# Reshaping a helical minibinder against a ferric uptake regulator

The starting design was a 64-residue minibinder that laid two helices, joined by a loop, against the ferric uptake regulator protein from Parachlamydiales.

Target sequence: MKRMTKQRMAILQCLSKAGRPLCVKEILTYATREIPQINLSTVYRTIKILIKEEKIDLIELPGEKSCYEIRQKNHHHYFLCNSCDKTYFINNCPKGLLEIVPRGFHLLGHSITLNGLCKECHSSSL

Starting design: SDEEEFDRMFEEMERRMEAEIEKMYNEDDDDGNGRTNRRLMRDMRRDMKEMLREMKEMMRRRRQ

The predicted pose of the binder on its target:
């Protein structure tokens, strides 16, 4: 898809450099620095293509929030900052999840999202 | 009136927005990933409506 190459690269680059999941508005803000005329519809069109190509994943979060990340193999979870509204990776998985599964049920997966204050916002509240 | 023309302009912008969203998510149905497309379509509509509302409020303040 030659006509989308510049937009694809800009979005992939911002997701890679961020080191955390980004929502569409954050992607738009970063992509505008590379492509000043980019708009919201173009970001969504590009995201749709990148998901179809399995290069990025859509992350559904509480409160109708959607974020996007580079597709990864490792399990990870999410932390939502209630103050700045940013989302962060949690790379640790709690132990003991099998112990809370009802007897006779077979666990296929889990998703954990925490909310609170990130380091920066917590420091500002002190 | 100027107020009526201002409102008509934003109504037309909203109609163009809705048409663009529908075109984007209907023209590419060969894949059939309806759940993901429905989520993207809903999110896109919400974000664009919020952006339009913010733009309308900003422009109203500049007129004052």
């Amino acid at each position: 898809m030659k006509r989308m190459t510049k937009q694809r690269m800009a979005i992939l680059q911002c997701l890679s450099k961020a080191g955390r999941p980004l929502c569409v508005k954050e992607i738009l803000t970063y992509a505008t620095r590379e492509i000043p005329q980019i708009n919201l519809s173009t970001v969504y069109r590009t995201i749709k293509i990148l998901i179809k190509e399995e290069k990025i994943d859509l992350i559904e979060l509480p409160g109708e929030k959607s974020c996007y990340e580079i597709r990864q193999k490792n399990h990870h979870h999410y932390f939502l900052c209630n103050s700045c509204d940013k989302t962060y990776f949690i790379n640790n998985c709690p132990k003991g999840l099998l112990e809370i599964v009802p007897r006779g049920f077979h666990l296929l997966g889990h998703s954990i999202t925490l909310n609170g204050l990130c380091k920066e916002c917590h420091s500002s509240s002190l | 009136s100027d107020e009526e023309e201002f409102d008509r302009m934003f109504e037309e912008m909203e109609r163009r927005m809705e048409a663009e969203i529908e075109k984007m998510y209907n023209e590419d149905d060969d894949d059939g990933n309806g759940r993901t497309n429905r989520r993207l379509m809903r999110d896109m509509r919400r974000d664009m409506k919020e952006m339009l509302r913010e733009m309308k409020e900003m422009m109203r303040r500049r007129r004052q």

All structures and outcomes here were computed, so they describe how good an interface looked in prediction, with no experiment behind them.

The binder's first helix set E20, M24 and Y25 along a target helix bearing S41, R45 and K48. Its second helix surrounded target Y44 with L40, D43, M44 and D47, while binder R39 reached the neighbouring target strands at L58, E60, K65 and S66. Each round applied several swaps to the parent, the best design up to that point.

## The helical face around target Y44

Round 1 combined Y25F, T36I and M44F, and the variant ranked better than the start. Binder F44 kept methionine's packing against target S41 and Y44 and also reached target L40. Binder I36 spanned target I51 and L58, where threonine had met only I51, and F25 lay against target K48 as tyrosine had. Fuller coverage of hydrophobic surface plausibly outweighed losses elsewhere, including binder R42's salt bridge to target E64. All three swaps were carried into the new parent.

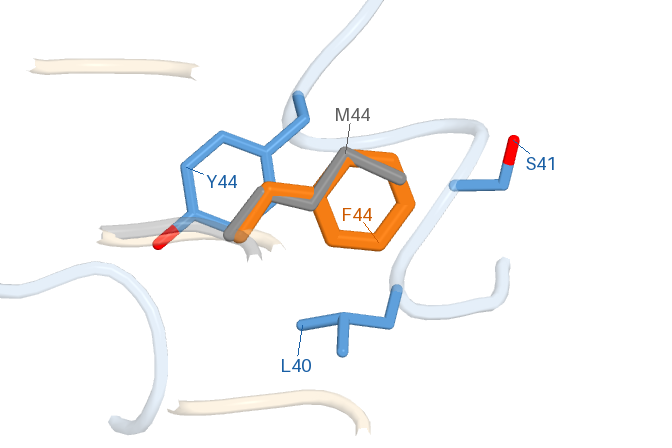
M44F, with the old side chain in gray, the new one in orange and target L40, S41 and Y44 in blue. Each close-up shows one of several predicted models, with close polar atoms joined by dashes; the description keeps to bonds found in a majority of the models.

In round 2, N33E, D43F, F44L and R46H were predicted to diminish binding sharply. Binder F43 spread across the target strands but could not make aspartate's hydrogen bond to target S66. Binder H46 lost arginine's bond to the backbone of target E64, and L44 fell short of target S41. The added packing apparently did not repay the lost polar contacts.

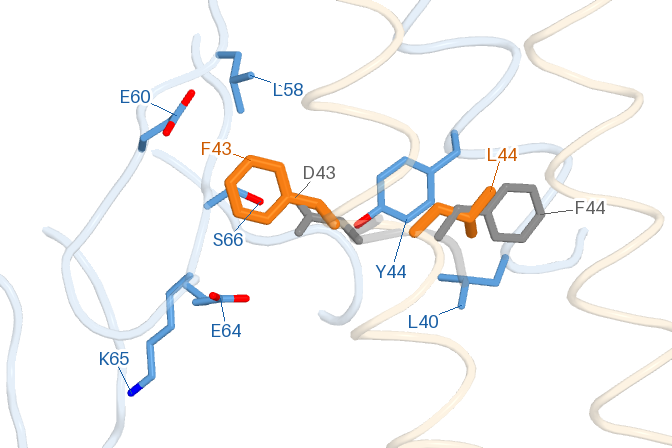
D43F and F44L beside target L40, Y44, L58, E60 and S66.

With I36T, D43P and D47S, round 3 ranked far worse. The hydrogen bonds from binder D43 and D47 to target Y44 disappeared, T36 had no stable partner, and the binder shifted, bringing its D28 and M41 onto that tyrosine. Proline lacks an amide hydrogen and may have distorted the second helix just where it gripped the target.

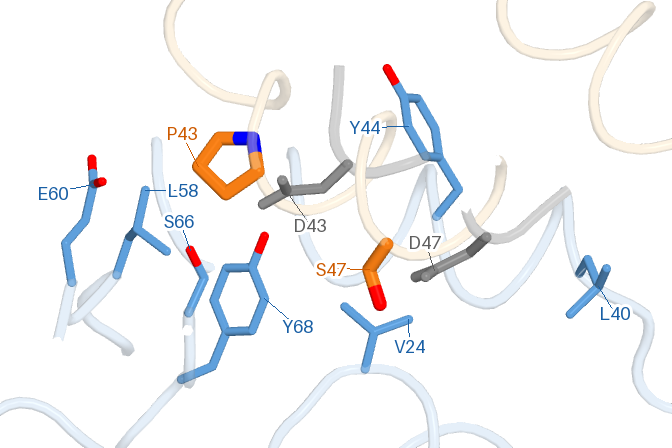
D43P and D47S with target V24, Y44, L58 and S66.

## The strand edge and the adjoining pocket

Round 4 introduced D31E, R39A and D43Y, which left the ranking about unchanged. Alanine gave up binder R39's salt bridge to target E60 and its hydrogen bonds to target K65 and S66. Binder Y43, however, stretched over the same strands and hydrogen-bonded to E60, which also paired with binder R42. These contacts may have compensated. Binder E31 stayed clear of the target, and the parent was kept.

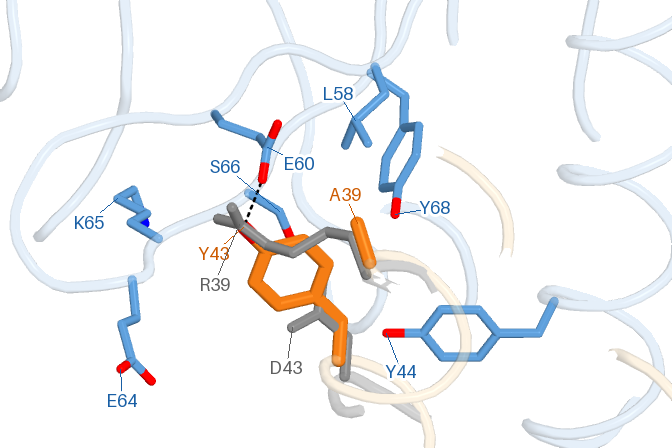
D43Y and R39A near target Y44, L58, E60, K65 and S66.

N33K, R35S and L40R, in round 5, made the design far less likely to bind, by the model. No reliable placement emerged, so only the old contacts offered clues. Binder L40 had nestled among target Y44, I47, K48 and Y68, and R35 had paired with target E60. Burying a positive charge in that largely nonpolar pocket, next to a lysine, was probably costly.

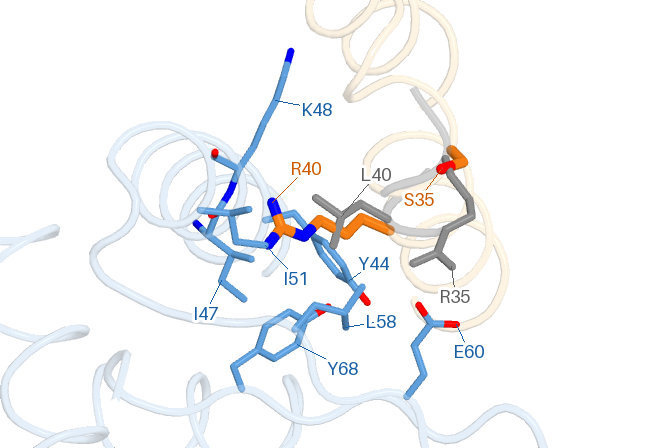
L40R and R35S laid onto the parent's pose, with target Y44, I47, K48, E60 and Y68.

## The hydrophobic centre and its polar flanks

Round 6 tried E20L, D31Q, F44Q and E50V and ranked worse. Binder Q44 retained only target Y44 from the patch that phenylalanine had covered. Leucine at binder position 20 could neither hydrogen-bond to target S41 nor pair with target R45. Either loss could have mattered, whereas binder D31 and E50 had only grazed the target.

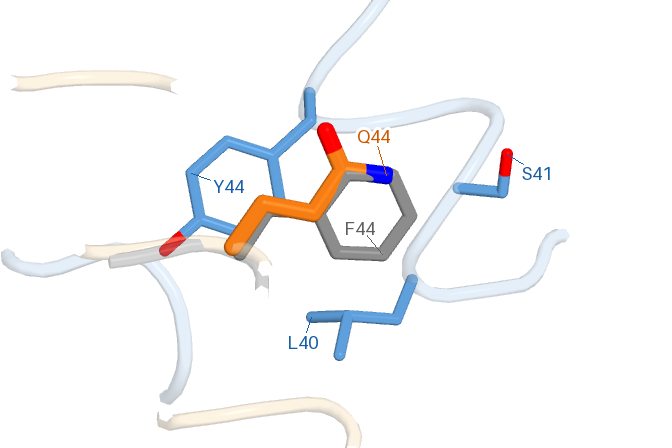
F44Q facing target L40, S41 and Y44.

The swaps of round 7, E20D, M24T, L40I and R46W, were expected to reduce affinity. Binder D20 preserved glutamate's polar contacts, but T24 no longer reached target Y44. Binder I40 lay against target Y44 and L58, abandoning I47, K48 and Y68, perhaps because branching close to the backbone suited the pocket poorly. Binder W46 exchanged a backbone hydrogen bond with target E64 for packing against K65.

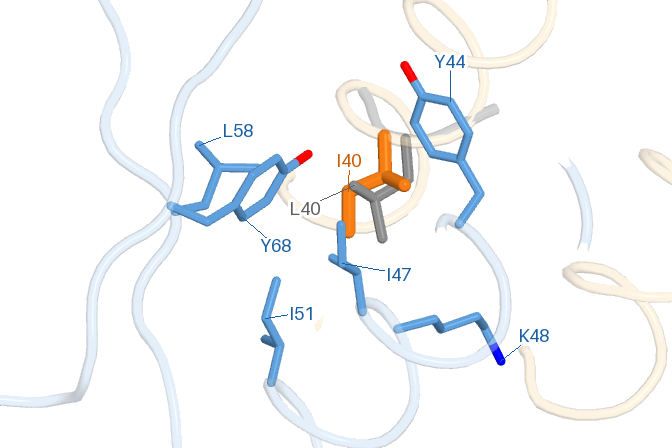
L40I among target Y44, I47, K48, L58 and Y68.

Round 8 brought in R35L, F44L and R46L, and it ranked below the parent. Replacing the arginines removed their salt bridge to target E60 and hydrogen bond to target E64, and neither leucine found a lasting contact there. Binder L44 again missed target S41. Binder R39 and R42 picked up E64, but that seemed insufficient on this acidic flank.

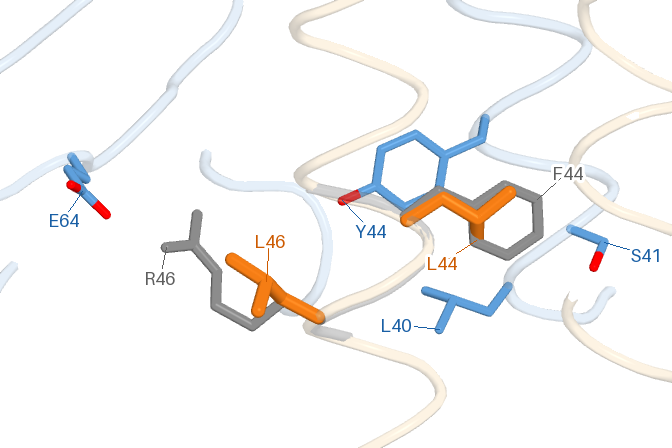
F44L and R46L with target L40, S41, Y44 and E64.

For L40T, F44L and M48Q in round 9, the prediction was a large drop in binding. Binder T40 touched only target Y44, leaving I47, K48 and Y68 behind. This time binder L44 kept all of phenylalanine's partners, and Q48 added a hydrogen bond to target S41. That made the small, polar threonine the likeliest culprit, although it was not tested alone.

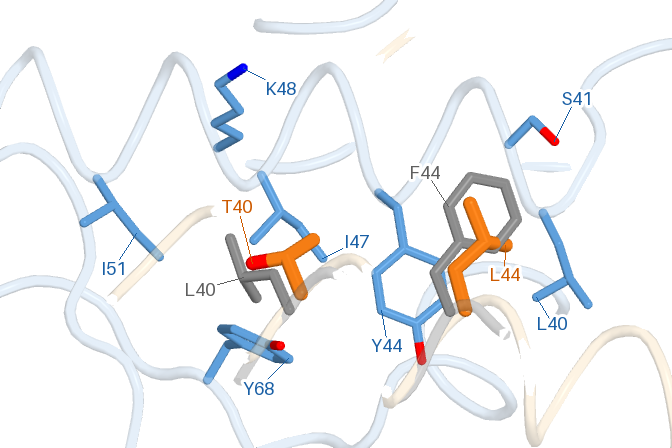
F44L and L40T against target L40, S41, Y44, I47, K48 and Y68.

Round 10, with D31E, I36L, L40W and F44I, ranked much worse. Binder W40 packed against target Y44, K48 and I51 and hydrogen-bonded to Y68, but lost I47. Meanwhile binder L36 merely brushed target L58, and I44 let go of target L40. The bulky indole may have made its contacts at its neighbours' expense.

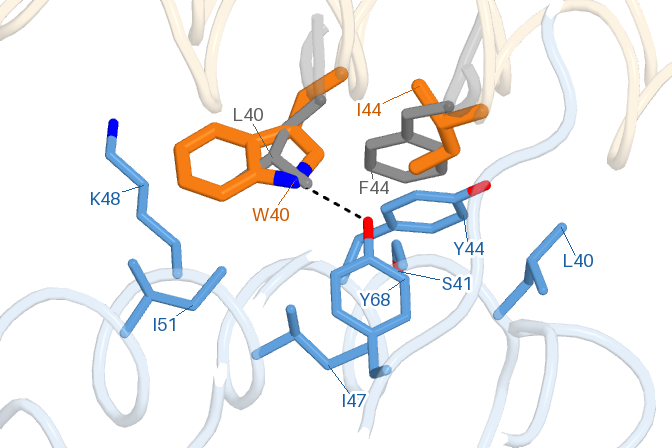
L40W and F44I with target L40, Y44, K48, I51 and Y68.

R16D, F25Y, L40M and F44K followed in round 11 and were expected to reduce affinity greatly. Binder M40 still occupied the pocket, against target I47, K48 and I51. Binder K44 lost target L40 and put a charge where an aromatic ring had been, a plausible penalty. The first helix also loosened: Y25 came off target K48, and E20 and M24 lost target R45. Binder position 16 stayed outside the interface.

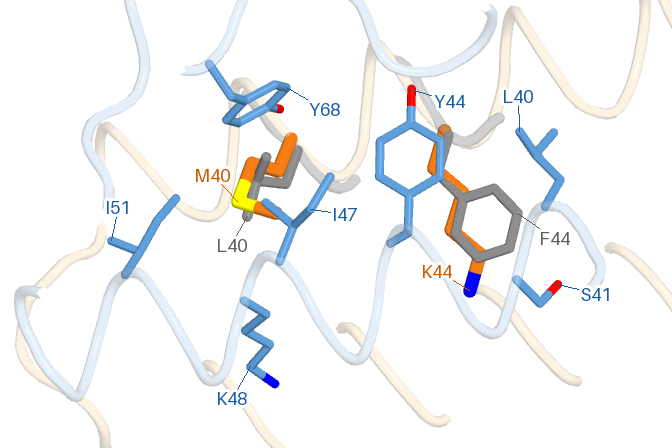
L40M and F44K beside target S41, Y44, I47, K48 and I51.

Round 12 made the swaps D30E, D43N and F44R, and the model judged binding far less likely. Binder N43 reproduced aspartate's contacts, and E30 remained off the target. Binder R44 hydrogen-bonded to target S41 but no longer covered target L40, while binder R35 and R39 lost some of their hold on the strands. As with lysine, a charge seemed a poor substitute for the ring.

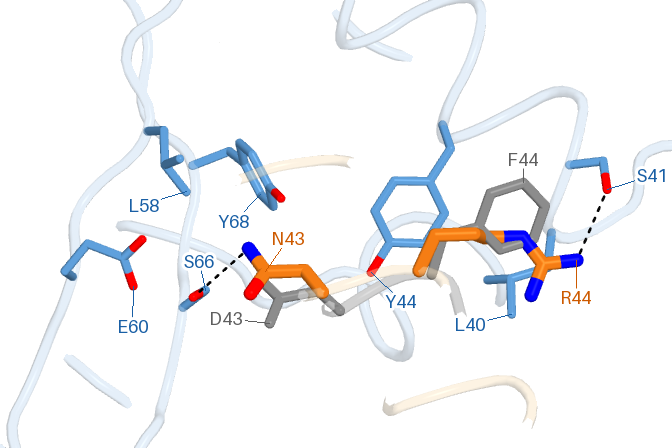
D43N and F44R near target L40, S41, Y44 and S66.

## The rim and the second helix

In round 13, S1M, F25Y, M41K and M51Q ranked about level with the parent, which stayed in place. Binder positions 1 and 41 had no persistent target contact before or after. Binder Y25 rested on target K48 just as phenylalanine had, suggesting that either ring would serve. Binder Q51 largely withdrew from target L40, but binder M48 moved in.

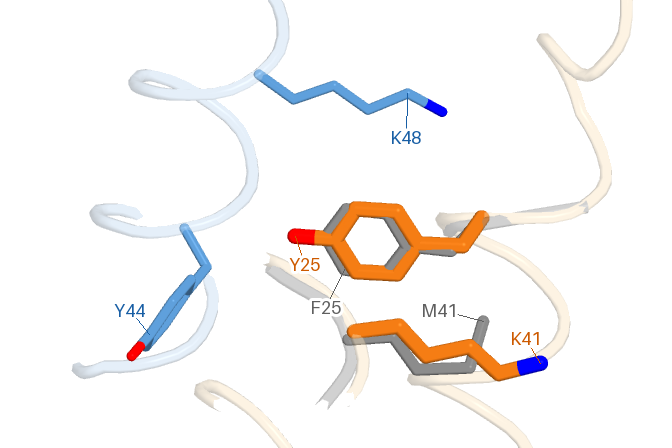
F25Y and M41K with target Y44 and K48.

Round 14 combined I36H, L40S, F44Y and E50M, which were predicted to diminish binding severely. The model could not settle on a pose, leaving the new contacts unknown. In the parent, binder I36, L40 and F44 had formed a nonpolar stripe running from target I51 to target L40, and making all three more polar probably undermined it.

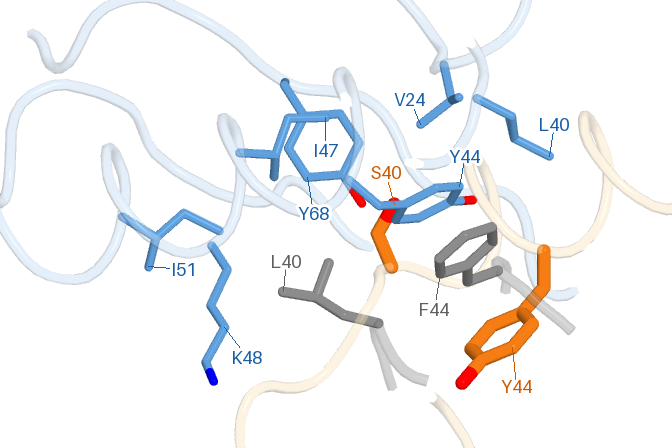
F44Y and L40S laid onto the parent's pose, with target L40, Y44, I47, K48 and Y68.

D43W, F44L, E50W and M51V ranked far worse in round 15. Here too the placement was uncertain. The swaps removed the carboxylate that had bonded to target S66 and shrank two side chains that had covered target L40. The tryptophans may also have been hard to accommodate, though no dependable contacts were available to show it.

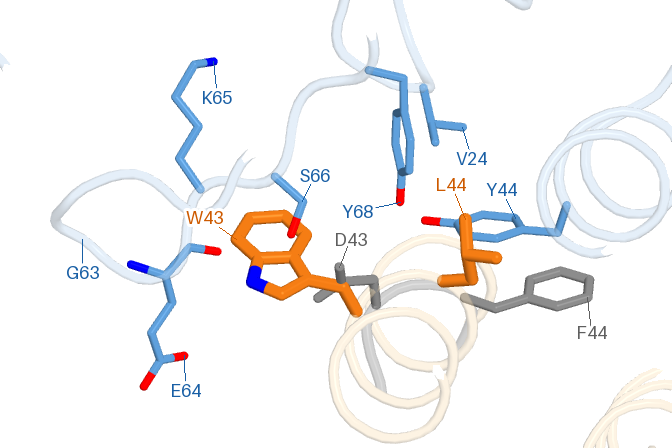
D43W and F44L laid onto the parent's pose, near target V24, Y44, E64, K65 and S66.

Round 16 tested L40A, D43N and M51F, and expected affinity fell steeply. No trustworthy pose was found. Asparagine had preserved the local contacts of binder position 43 in round 12, so suspicion fell more on alanine, which was too short to fill the pocket by target I47 and Y68. A contribution from the other swaps could not be excluded.

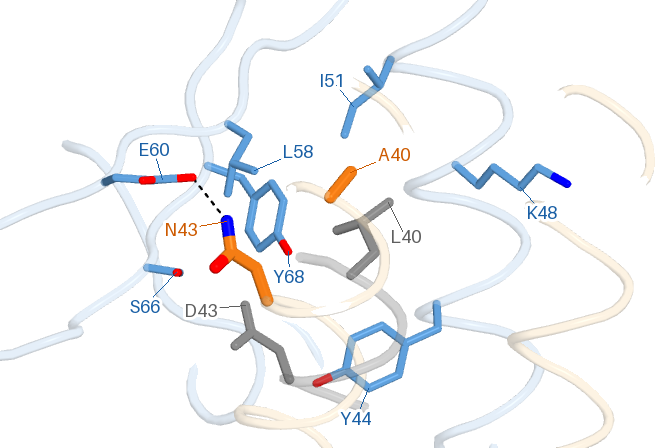
D43N and L40A with target Y44, K48, I51, S66 and Y68.

Round 17 brought together F6I, D29E, L40M and E57R, and they were predicted to boost binding. Where leucine had met target Y44, I47, K48 and Y68, binder M40 lay against I47, K48 and I51. Binder E29 only skimmed target K48, I6 and R57 made no lasting target contact, and binder D47 stopped packing against target Y44. A better fit by the flexible methionine was plausible, but the contacts alone did not explain the gain. L40M had also appeared in round 11, which suggested that its companions caused that decline. All four swaps were kept.

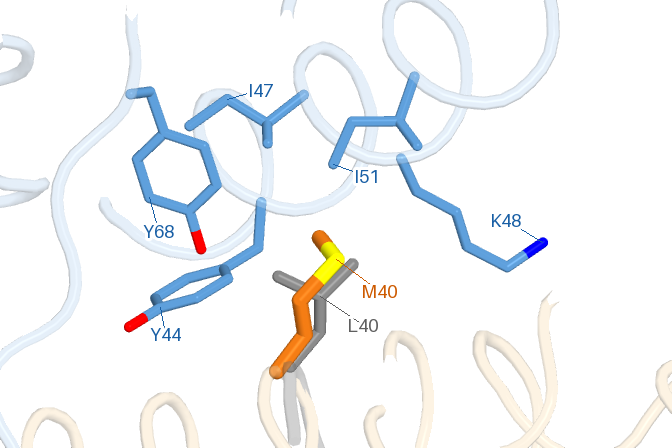
L40M among target Y44, I47, K48, I51 and Y68.

## What the target surface favored

The best design overall came from round 17 and ranked better than the start, with a confidently predicted interface. It carried F6I, Y25F, D29E, T36I, L40M, M44F and E57R.

Final design: SDEEEIDRMFEEMERRMEAEIEKMFNEDEDDGNGRINRRMMRDFRRDMKEMLREMKRMMRRRRQ

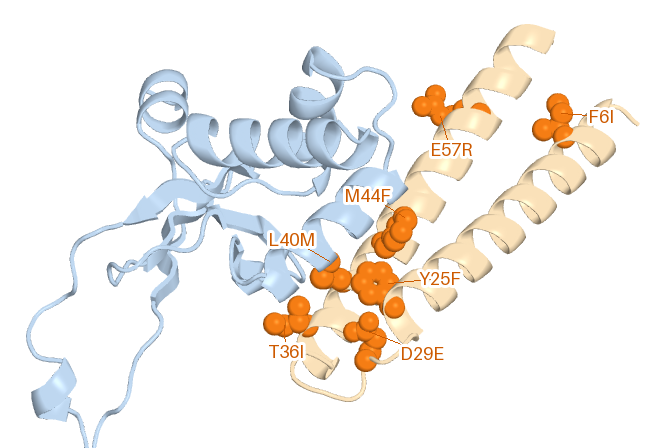
The whole final complex, with the target in pale blue, the binder in pale orange and side chains that differ from the start as orange spheres.

The predictions favored a hydrophobic stripe on the binder's second helix: isoleucine at 36 against target I51, methionine or leucine at 40 beside target I47 and K48, and phenylalanine at 44 across target L40, S41 and Y44. On the first helix, M24 and an aromatic ring at 25 extended the packing along the target helix.

Around that stripe, they favored matched polar partners. Binder E20 engaged target S41 and R45, binder D43 and D47 held target Y44, with D43 also bonding to S66, and binder E50 paired with target K25. Binder arginines at 35, 39 and 46 suited the acidic side chain and exposed backbone around target E60, E64 and K65, although losing R39 was tolerated alongside tyrosine at 43.

Because swaps always came in groups, preferences at single positions remained inferences. The predictions argued against small, polar, charged, beta-branched or very bulky residues at binder position 40, against giving up phenylalanine at 44, and against proline within the contact helix. They also disfavored replacing the flanking hydrogen bonds and salt bridges with nonpolar packing alone.